Researcher: The target is an Actinomycetes MarR family transcriptional regulator: MPVDATGEVRWSDNFNGRQPAAVASAFAVLEQVARAGPGITAREIAESLKMPRATAYRLIKQLTESEYLVRTLDLRGFALGSRLVELVRLGSDSADPEQPLQE

The starting antibody Fv, numbered sequentially along each chain, is: VH: QVHLVQSGAEVKEPGSSVTVSCKASGGSLSRYLVSWVRQAPGQGLEWMGGIIRIWGIATSAQRFQGRVTFTADESTTTVYMDLSSLRSDDTAVYYCARDPKPFLGLGLYYDPESSGSWGQGTLVTVSS VL: EIVMTQSPATLSLSSGERATLSCRASRSVRKLLAWYQQKPGQAPRLLIYDASKRATGFSARFAGSGSGTEFTLTISSLQSEDSAIYYCQQSFNLFSPTFGQGTKVEIK

Predicted starting complex, target first:
Amino acid sequence: MPVDATGEVRWSDNFNGRQPAAVASAFAVLEQVARAGPGITAREIAESLKMPRATAYRLIKQLTESEYLVRTLDLRGFALGSRLVELVRLGSDSADPEQPLQE
Amino acid sequence: QVHLVQSGAEVKEPGSSVTVSCKASGGSLSRYLVSWVRQAPGQGLEWMGGIIRIWGIATSAQRFQGRVTFTADESTTTVYMDLSSLRSDDTAVYYCARDPKPFLGLGLYYDPESSGSWGQGTLVTVSS
Amino acid sequence: EIVMTQSPATLSLSSGERATLSCRASRSVRKLLAWYQQKPGQAPRLLIYDASKRATGFSARFAGSGSGTEFTLTISSLQSEDSAIYYCQQSFNLFSPTFGQGTKVEIK
């Protein structure tokens, strides 16, 4: 059974022959920060997603190092990082009729 | 414009099982948390559990541990709640409800016309 | 699990009065709080989301406020069609959203 009836969320479970758990978990962290707003703490992210603390903290560290998340000024929580803004801007630029990159 | 249509009322014997279906007209449920909520006669709303199909995640409230299972079809236009070992205090109206914000939309895509998407409810009566 | 507690249990008021409903969370849910209206024989309807944002189809007489652990729903001029049970729900715990026990609003 892929569903844990004990109320425990299983982030490491397979998707019927696929293994995208790390990708899904990273997006879940990003979306929870977006939903909760700036200042959500690492503990709150882990608890609200029922994600094991070690998994949550590792993902938060990786997302922060890559600038998808940023620490708030009080160093207690997180906000969405500048790399997300850059990704959106790059996507908008590709819809621009500007010249494609040449070798 | 998403309507959730549930299967019809059921009368069940104690110790048996029931399956309630919830079908979306006009879209997939895969990116949404779909919750199951029940309401005993004259009582409040009780969250039972739910499913997010795109993440392969389902969970239940602890009081239903071992008795409830949530599934979905491959297209995730229909989700199911299976409740086993029924007893008389399981008599209730069972609702499916779709969260108004799709997951993986970064909270930006609240659709006012899909807000409050709840099925019509399914009365399950467990005879005493 | 986050416990949601509503008060009062029943609010009996005359038409035109201001109704104030309270909802308290056992831990911070930030602004991830919704209010639902349920009339007899009907499914609940989303009324307020994100603590203060009104859902489509509800009059400006309905206003939500609060964040963290304390939230309020106000109906500024109570009308007969507002007679219903109102539930708050937190969605901060994405996979364990819980409801308050409800406040029944009656027109005397």

Modeller: All structures and binding outcomes here are computed predictions, and none has been measured.

Researcher: The first trial is light S96D, where the CDR-L3 serine grazes target Lys50. Would you predict a stronger or weaker binder?

Modeller: Stronger, so it becomes the reference. Asp96 still only grazes Lys50, and the pose shifts. Charge attraction may help, though no salt bridge appears.

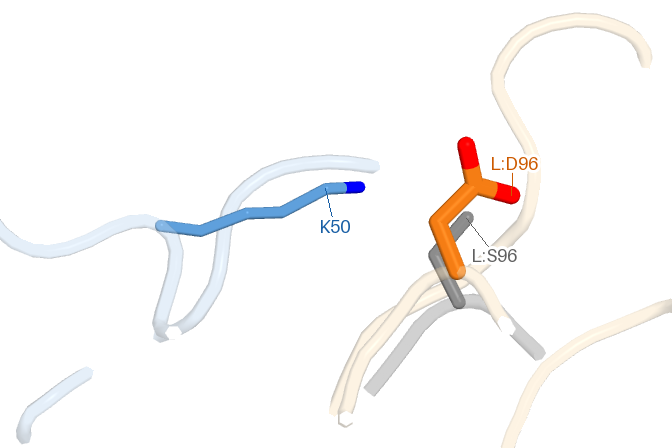
Light S96D near target Lys50, with the old side chain gray, the new orange and target residues blue. Only one of the repeated predictions is pictured each time, with dashes for its possible hydrogen bonds; only those that persist from model to model count as bonds in the text.

Researcher: Take heavy T59S, F103T and G107F with light F95P. Thr59 contacts target Val9, Phe103 skims Ala28 and Glu31, Gly107 has no steady partner, and Phe95 meets Val9, Trp11, Leu49 and Lys50. Might poorer binding be expected?

Modeller: Yes, far poorer. Ser59 and Pro95 both lose target Val9, and Pro95 also loses Trp11. Uncovering that hydrophobic patch may contribute.

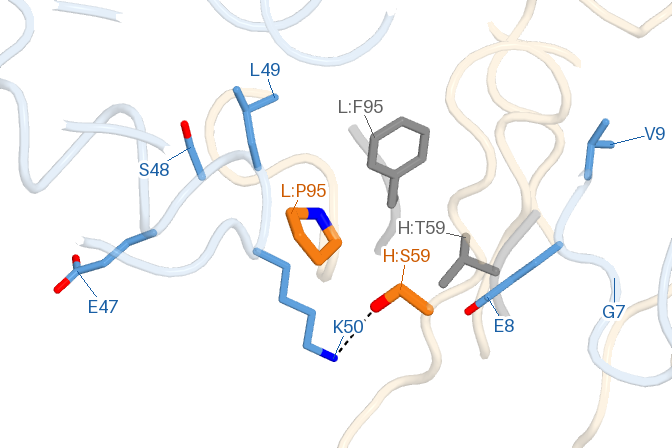
Light F95P and heavy T59S beside target Val9, Leu49 and Lys50.

Researcher: Would I regret ordering heavy R53P and G105V with light N93D and F95G? Arg53 lacks steady contacts, Gly105's backbone hydrogen-bonds to target Glu31, Asn93 brushes Glu47 and Ser48, and Phe95 covers the hydrophobic patch.

Modeller: Probably; predicted binding gets much worse. Asp93 gains a salt bridge to target Lys50, but Val105 loses the Glu31 bond and Gly95 leaves the patch, which likely outweighs it.

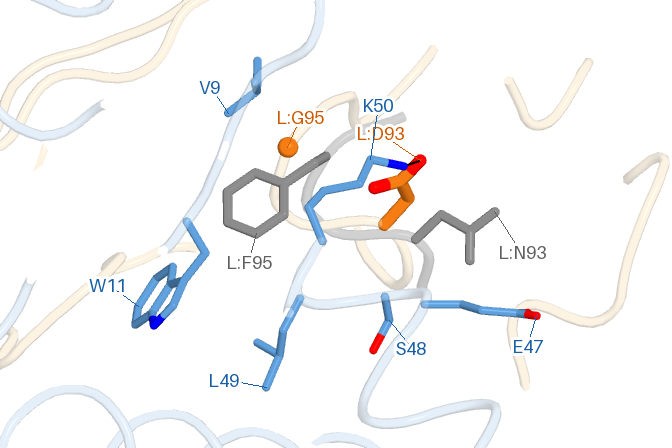
Light F95G and N93D beside target Val9, Trp11 and Lys50.

Researcher: Heavy Thr59, in CDR-H2, rests against target Val9. Would T59L alone be predicted weaker or stronger than the reference?

Modeller: Weaker, most likely. Leu59 only skims target Val3 and Val9, and the pose shifts, suggesting the longer side chain fits poorly.

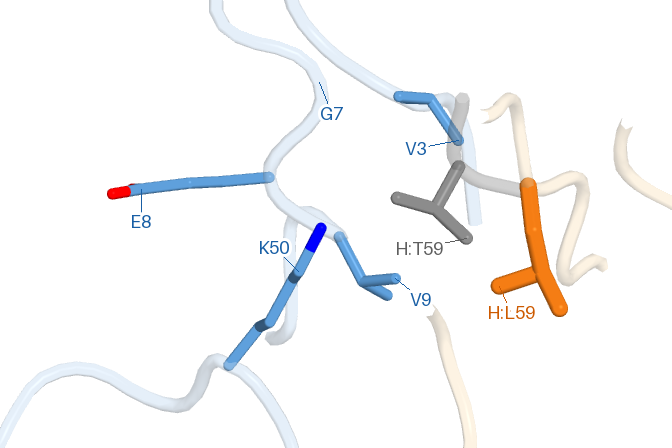
Heavy T59L near target Val3 and Val9.

Researcher: Summarise the predicted effect of heavy G56Y and F103R with light R30Y and S91Y. Gly56 grazes target Val3 and Phe15, and Phe103 Ala28 and Glu31. Arg30 contacts Gly39 and Ile40 and salt-bridges Glu44, while Ser91's backbone bonds to Arg35.

Modeller: Reduced binding. Tyr56 reaches target Arg18, but Arg103 finds no partner, Tyr91 loses the Arg35 bond, and Tyr30 trades the salt bridge for a hydrogen bond. The polar losses could be responsible.

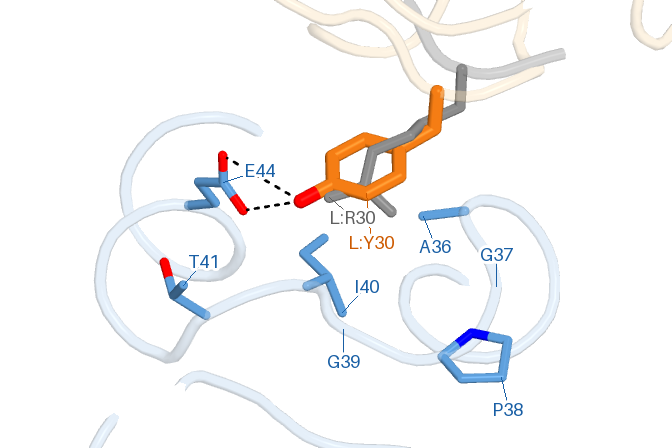
Light R30Y beside target Ala36, Ile40 and Glu44.

Researcher: Heavy Trp55 lies against target Val23 and Ala24. Is predicted binding lower or higher after W55F?

Modeller: Essentially the same, so the reference stays. Phe55 meets target Phe15 and Ala24; a smaller aromatic ring apparently suffices.

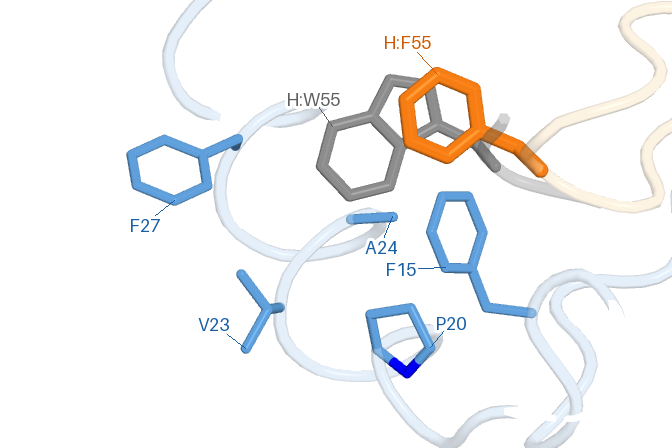
Heavy W55F among target Phe15, Val23 and Ala24.

Researcher: Consider heavy G56L and L104F with light F92L and F95M. Gly56 grazes target Val3 and Phe15, Leu104 contacts Phe27 and Glu31, Phe92 lies against Ile40, Glu44 and Ser48, and Phe95 covers its patch. Stronger or weaker in prediction?

Modeller: Much weaker. Leu92 keeps only its backbone bond to target Gln32, and Met95 loses Val9 and Trp11. New backbone bonds from Met95 seemingly cannot replace the aromatic packing.

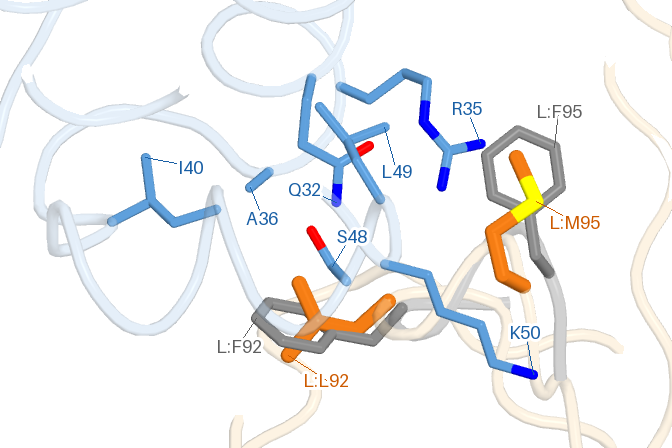
Light F95M and F92L near target Gln32, Ile40 and Leu49.

Researcher: Light Asn93 brushes target Glu47 and Ser48. Might N93Q be expected to bind more poorly?

Modeller: Yes, poorer binding is expected. Gln93 sits more firmly against target Ser48, so the contacts don't explain the decline.

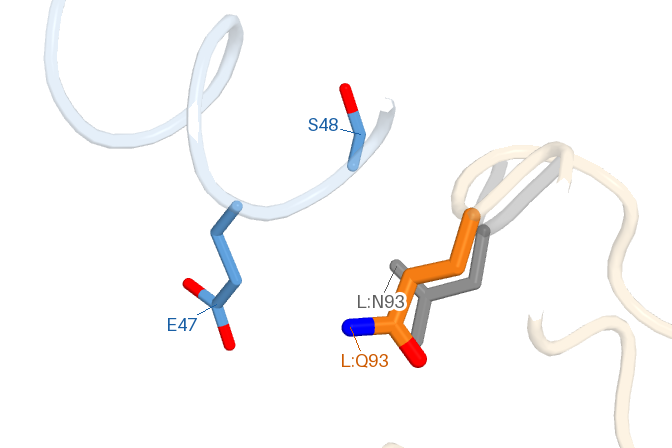
Light N93Q beside target Glu47 and Ser48.

Researcher: Would I regret heavy F103L with light R27K, N93Y and L94V? Phe103 skims target Ala28 and Glu31, Arg27 salt-bridges Glu47, Asn93 brushes Glu47 and Ser48, and Leu94 touches Leu49 and bonds backbone to backbone with Ser48.

Modeller: No, predicted binding improves, and this becomes the reference. Leu103 settles against target Ala28 and Glu31, Tyr93 against Glu47 and Ser48, and Val94 keeps leucine's contacts. Closer packing plausibly outweighs the salt bridge Lys27 loses, though no replacement is isolated.

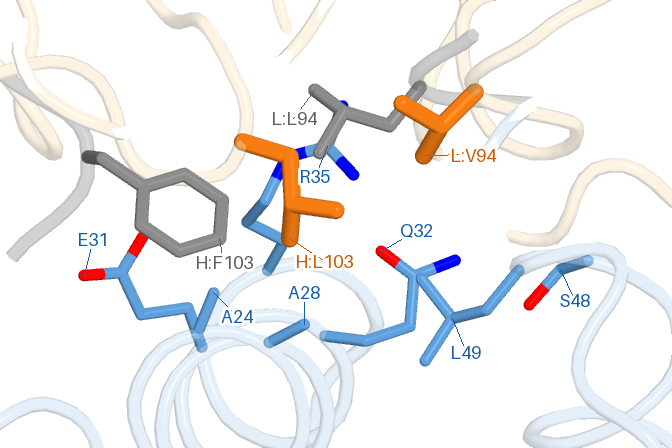
Light L94V and heavy F103L near target Ala28, Glu31, Ser48 and Leu49.

Researcher: Now heavy L103F and L104A with light L32F and F95G. Leu103 contacts target Ala28 and Glu31, Leu104 Trp11, Phe27, Ala28 and Glu31, Leu32 Arg35, and Phe95 its patch. Weaker or stronger than the reference?

Modeller: Far weaker, most likely. The prediction finds no reliable arrangement, so new contacts are unknown. Stripping hydrophobic bulk from both CDR3 loops is a possible cause.

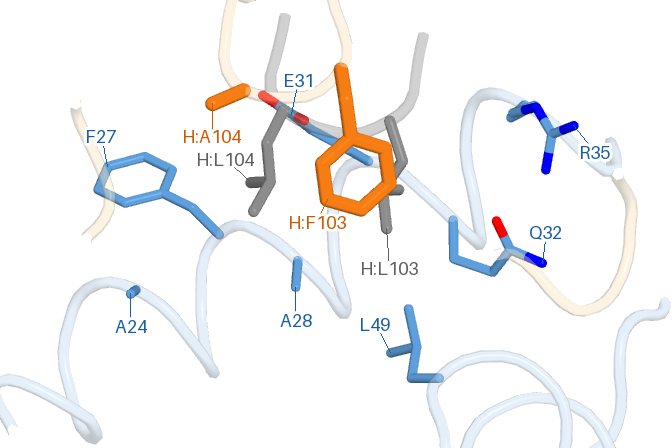
Heavy L103F and L104A near target Phe27, Ala28 and Glu31.

Researcher: Summarise the prediction for heavy L103F with light K31N, V94L and D96S. Leu103 contacts target Ala28 and Glu31, Val94 holds Ser48 and Leu49, and Lys31 and Asp96 lack steady partners.

Modeller: Reduced binding. Leu94 reaches target Arg35, but Phe103 loses Ala28 and only grazes Glu31. Looser packing or the lost aspartate charge may matter.

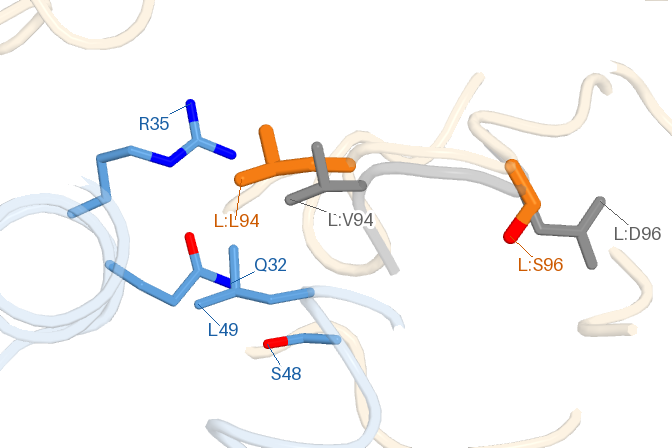
Light V94L and D96S near target Arg35, Ser48 and Leu49.

Researcher: Heavy Leu104 contacts target Trp11, Phe27 and Ala28, and its backbone bonds to Glu31. Is predicted binding lower or higher after L104P?

Modeller: Neither, and the reference stays. Pro104 meets target Ala28, Arg35 and Leu49. Proline cannot donate a backbone hydrogen bond, but heavy Gly105 picks up Glu31, perhaps compensating.

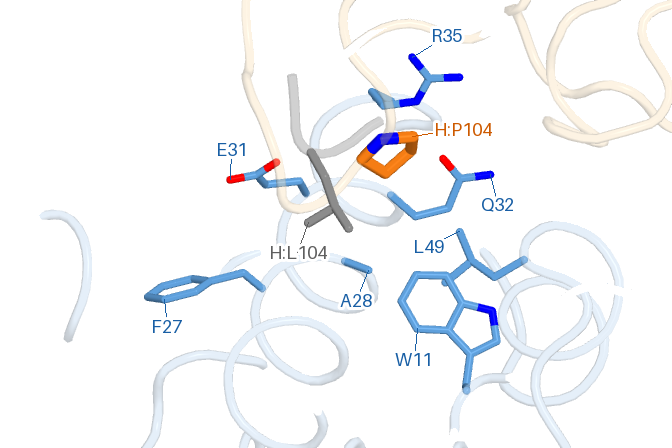
Heavy L104P among target Trp11, Ala28, Glu31 and Arg35.

Researcher: Heavy Tyr109, in CDR-H3, has no steady target contact. Would you predict Y109T to be stronger or weaker?

Modeller: Comparable to the reference, which is kept. Thr109 has no steady partner either, so the position probably contributes little.

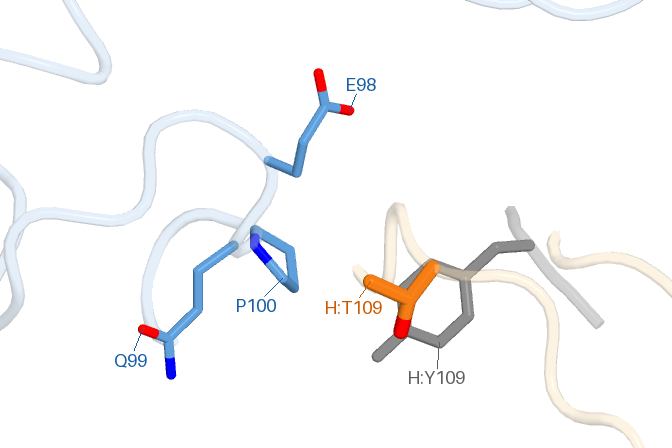
Heavy Y109T with target Glu98, Gln99 and Pro100.

Researcher: Might heavy L108I and Y109D with light F92G and F95L be expected to bind more poorly? Leu108 contacts target Glu31 and Arg35, Tyr109 nothing steadily, Phe92 Gln32, Ala36, Ile40, Glu44 and Ser48, and Phe95 its patch.

Modeller: Yes, far more poorly. Ile108 disengages, Gly92 retains only the backbone bond to target Gln32, and Leu95 misses Trp11. Lost packing is the likely cause.

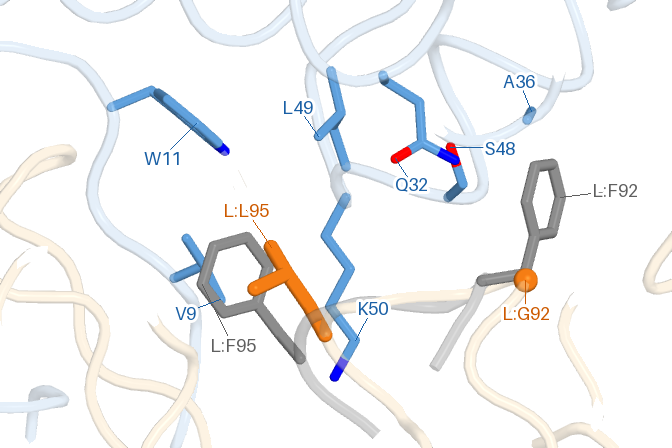
Light F95L and F92G near target Trp11, Gln32 and Leu49.

Researcher: Would I regret heavy T59S and L103Q with light F92W and V94F? Thr59 skims target Gly7 to Val9, Leu103 contacts Ala28 and Glu31, and Phe92 and Val94 make backbone bonds to Gln32 and Ser48, respectively.

Modeller: Probably; predicted binding falls sharply. Gln103 loses target Ala28. Trp92 still meets Ile40 and Phe94 reaches Arg35, but both backbone bonds vanish, suggesting the larger side chains displace CDR-L3.

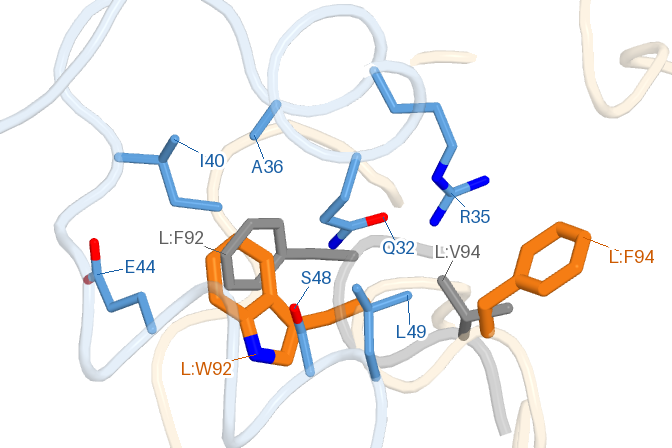
Light F92W and V94F near target Gln32, Arg35, Ile40 and Ser48.

Researcher: Take heavy R53G, G56L, T59I and G105D. The old residues make only glancing contacts: Arg53 with target Met1, Gly56 with Val3 and Phe15, Thr59 with Gly7 to Val9, and Gly105 with Glu31. Weaker or stronger in prediction?

Modeller: Weaker, most likely, although Leu56 settles against target Phe15 and Ile59 against Val9. The pose shifts, and Asp105 may repel nearby Glu31.

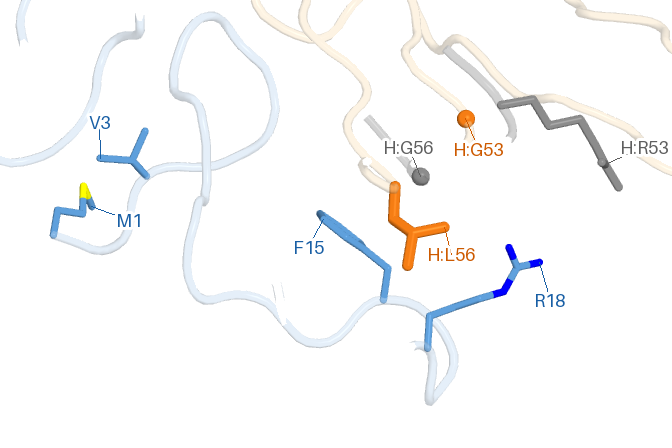
Heavy G56L and R53G near target Met1, Val3 and Phe15.

Researcher: Summarise the prediction for heavy G56P with light R30M, F92Y and F95I. Gly56 grazes target Val3 and Phe15, Arg30 touches Ile40 and salt-bridges Glu44, Phe92 spans Gln32 to Ser48, and Phe95 covers its patch.

Modeller: Greatly reduced binding. Neutral Met30 loses the salt bridge, Tyr92 keeps only target Ser48, and Ile95 only Lys50. These losses probably add up.

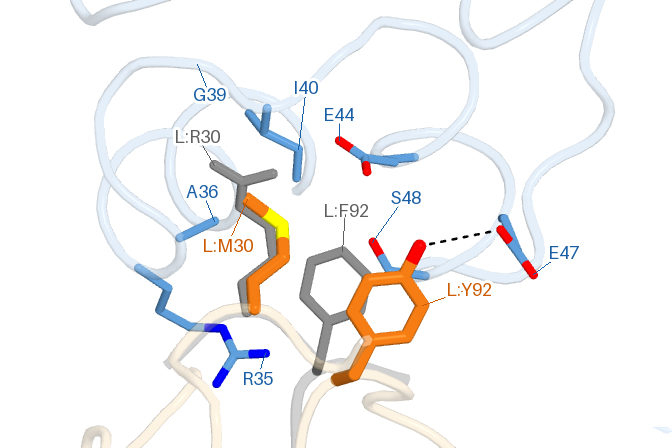
Light F92Y and R30M near target Ile40, Glu44 and Ser48.

Researcher: Which design is best overall, and what does this target want?

Modeller: The best carries heavy F103L and light R27K, N93Y, L94V and S96D. It has a confidently modelled interface and far better predicted binding than the start: VH: QVHLVQSGAEVKEPGSSVTVSCKASGGSLSRYLVSWVRQAPGQGLEWMGGIIRIWGIATSAQRFQGRVTFTADESTTTVYMDLSSLRSDDTAVYYCARDPKPLLGLGLYYDPESSGSWGQGTLVTVSS VL: EIVMTQSPATLSLSSGERATLSCRASKSVRKLLAWYQQKPGQAPRLLIYDASKRATGFSARFAGSGSGTEFTLTISSLQSEDSAIYYCQQSFYVFDPTFGQGTKVEIK

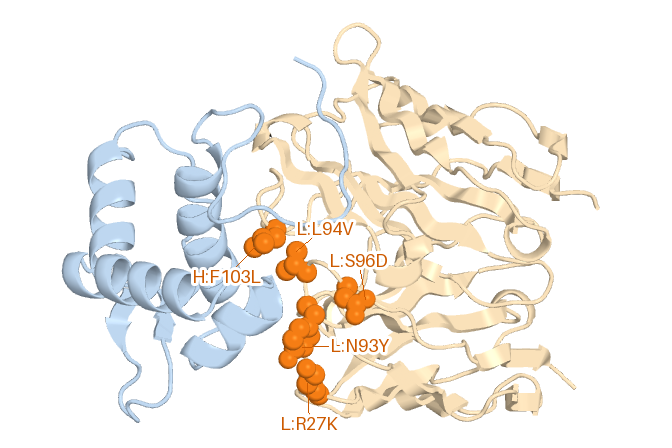
The final complex, with the target pale blue, the binder pale orange and side chains differing from the start as orange spheres.

Modeller: The predictions favor phenylalanine at light 92, against the target's helical surface around Gln32, Ala36 and Ser48, and at light 95, over Val9, Trp11 and Leu49. Every variant changing either fares far worse, though always alongside other replacements. Light Asp96 helps on its own. The best design also has Arg30 pairing with target Glu44, Tyr93 against Glu47 and Ser48, and light 91, 92 and 94 making backbone bonds to Arg35, Gln32 and Ser48.

On the heavy chain, they favor an aromatic at 55, leucine at 103, and leucine or proline at 104, along the target helix from Val23 to Glu31. Heavy 109 tolerates threonine. They argue against leucine at heavy 59, glutamine at light 93, and combinations that disturb the packing or backbone bonds of CDR-L3.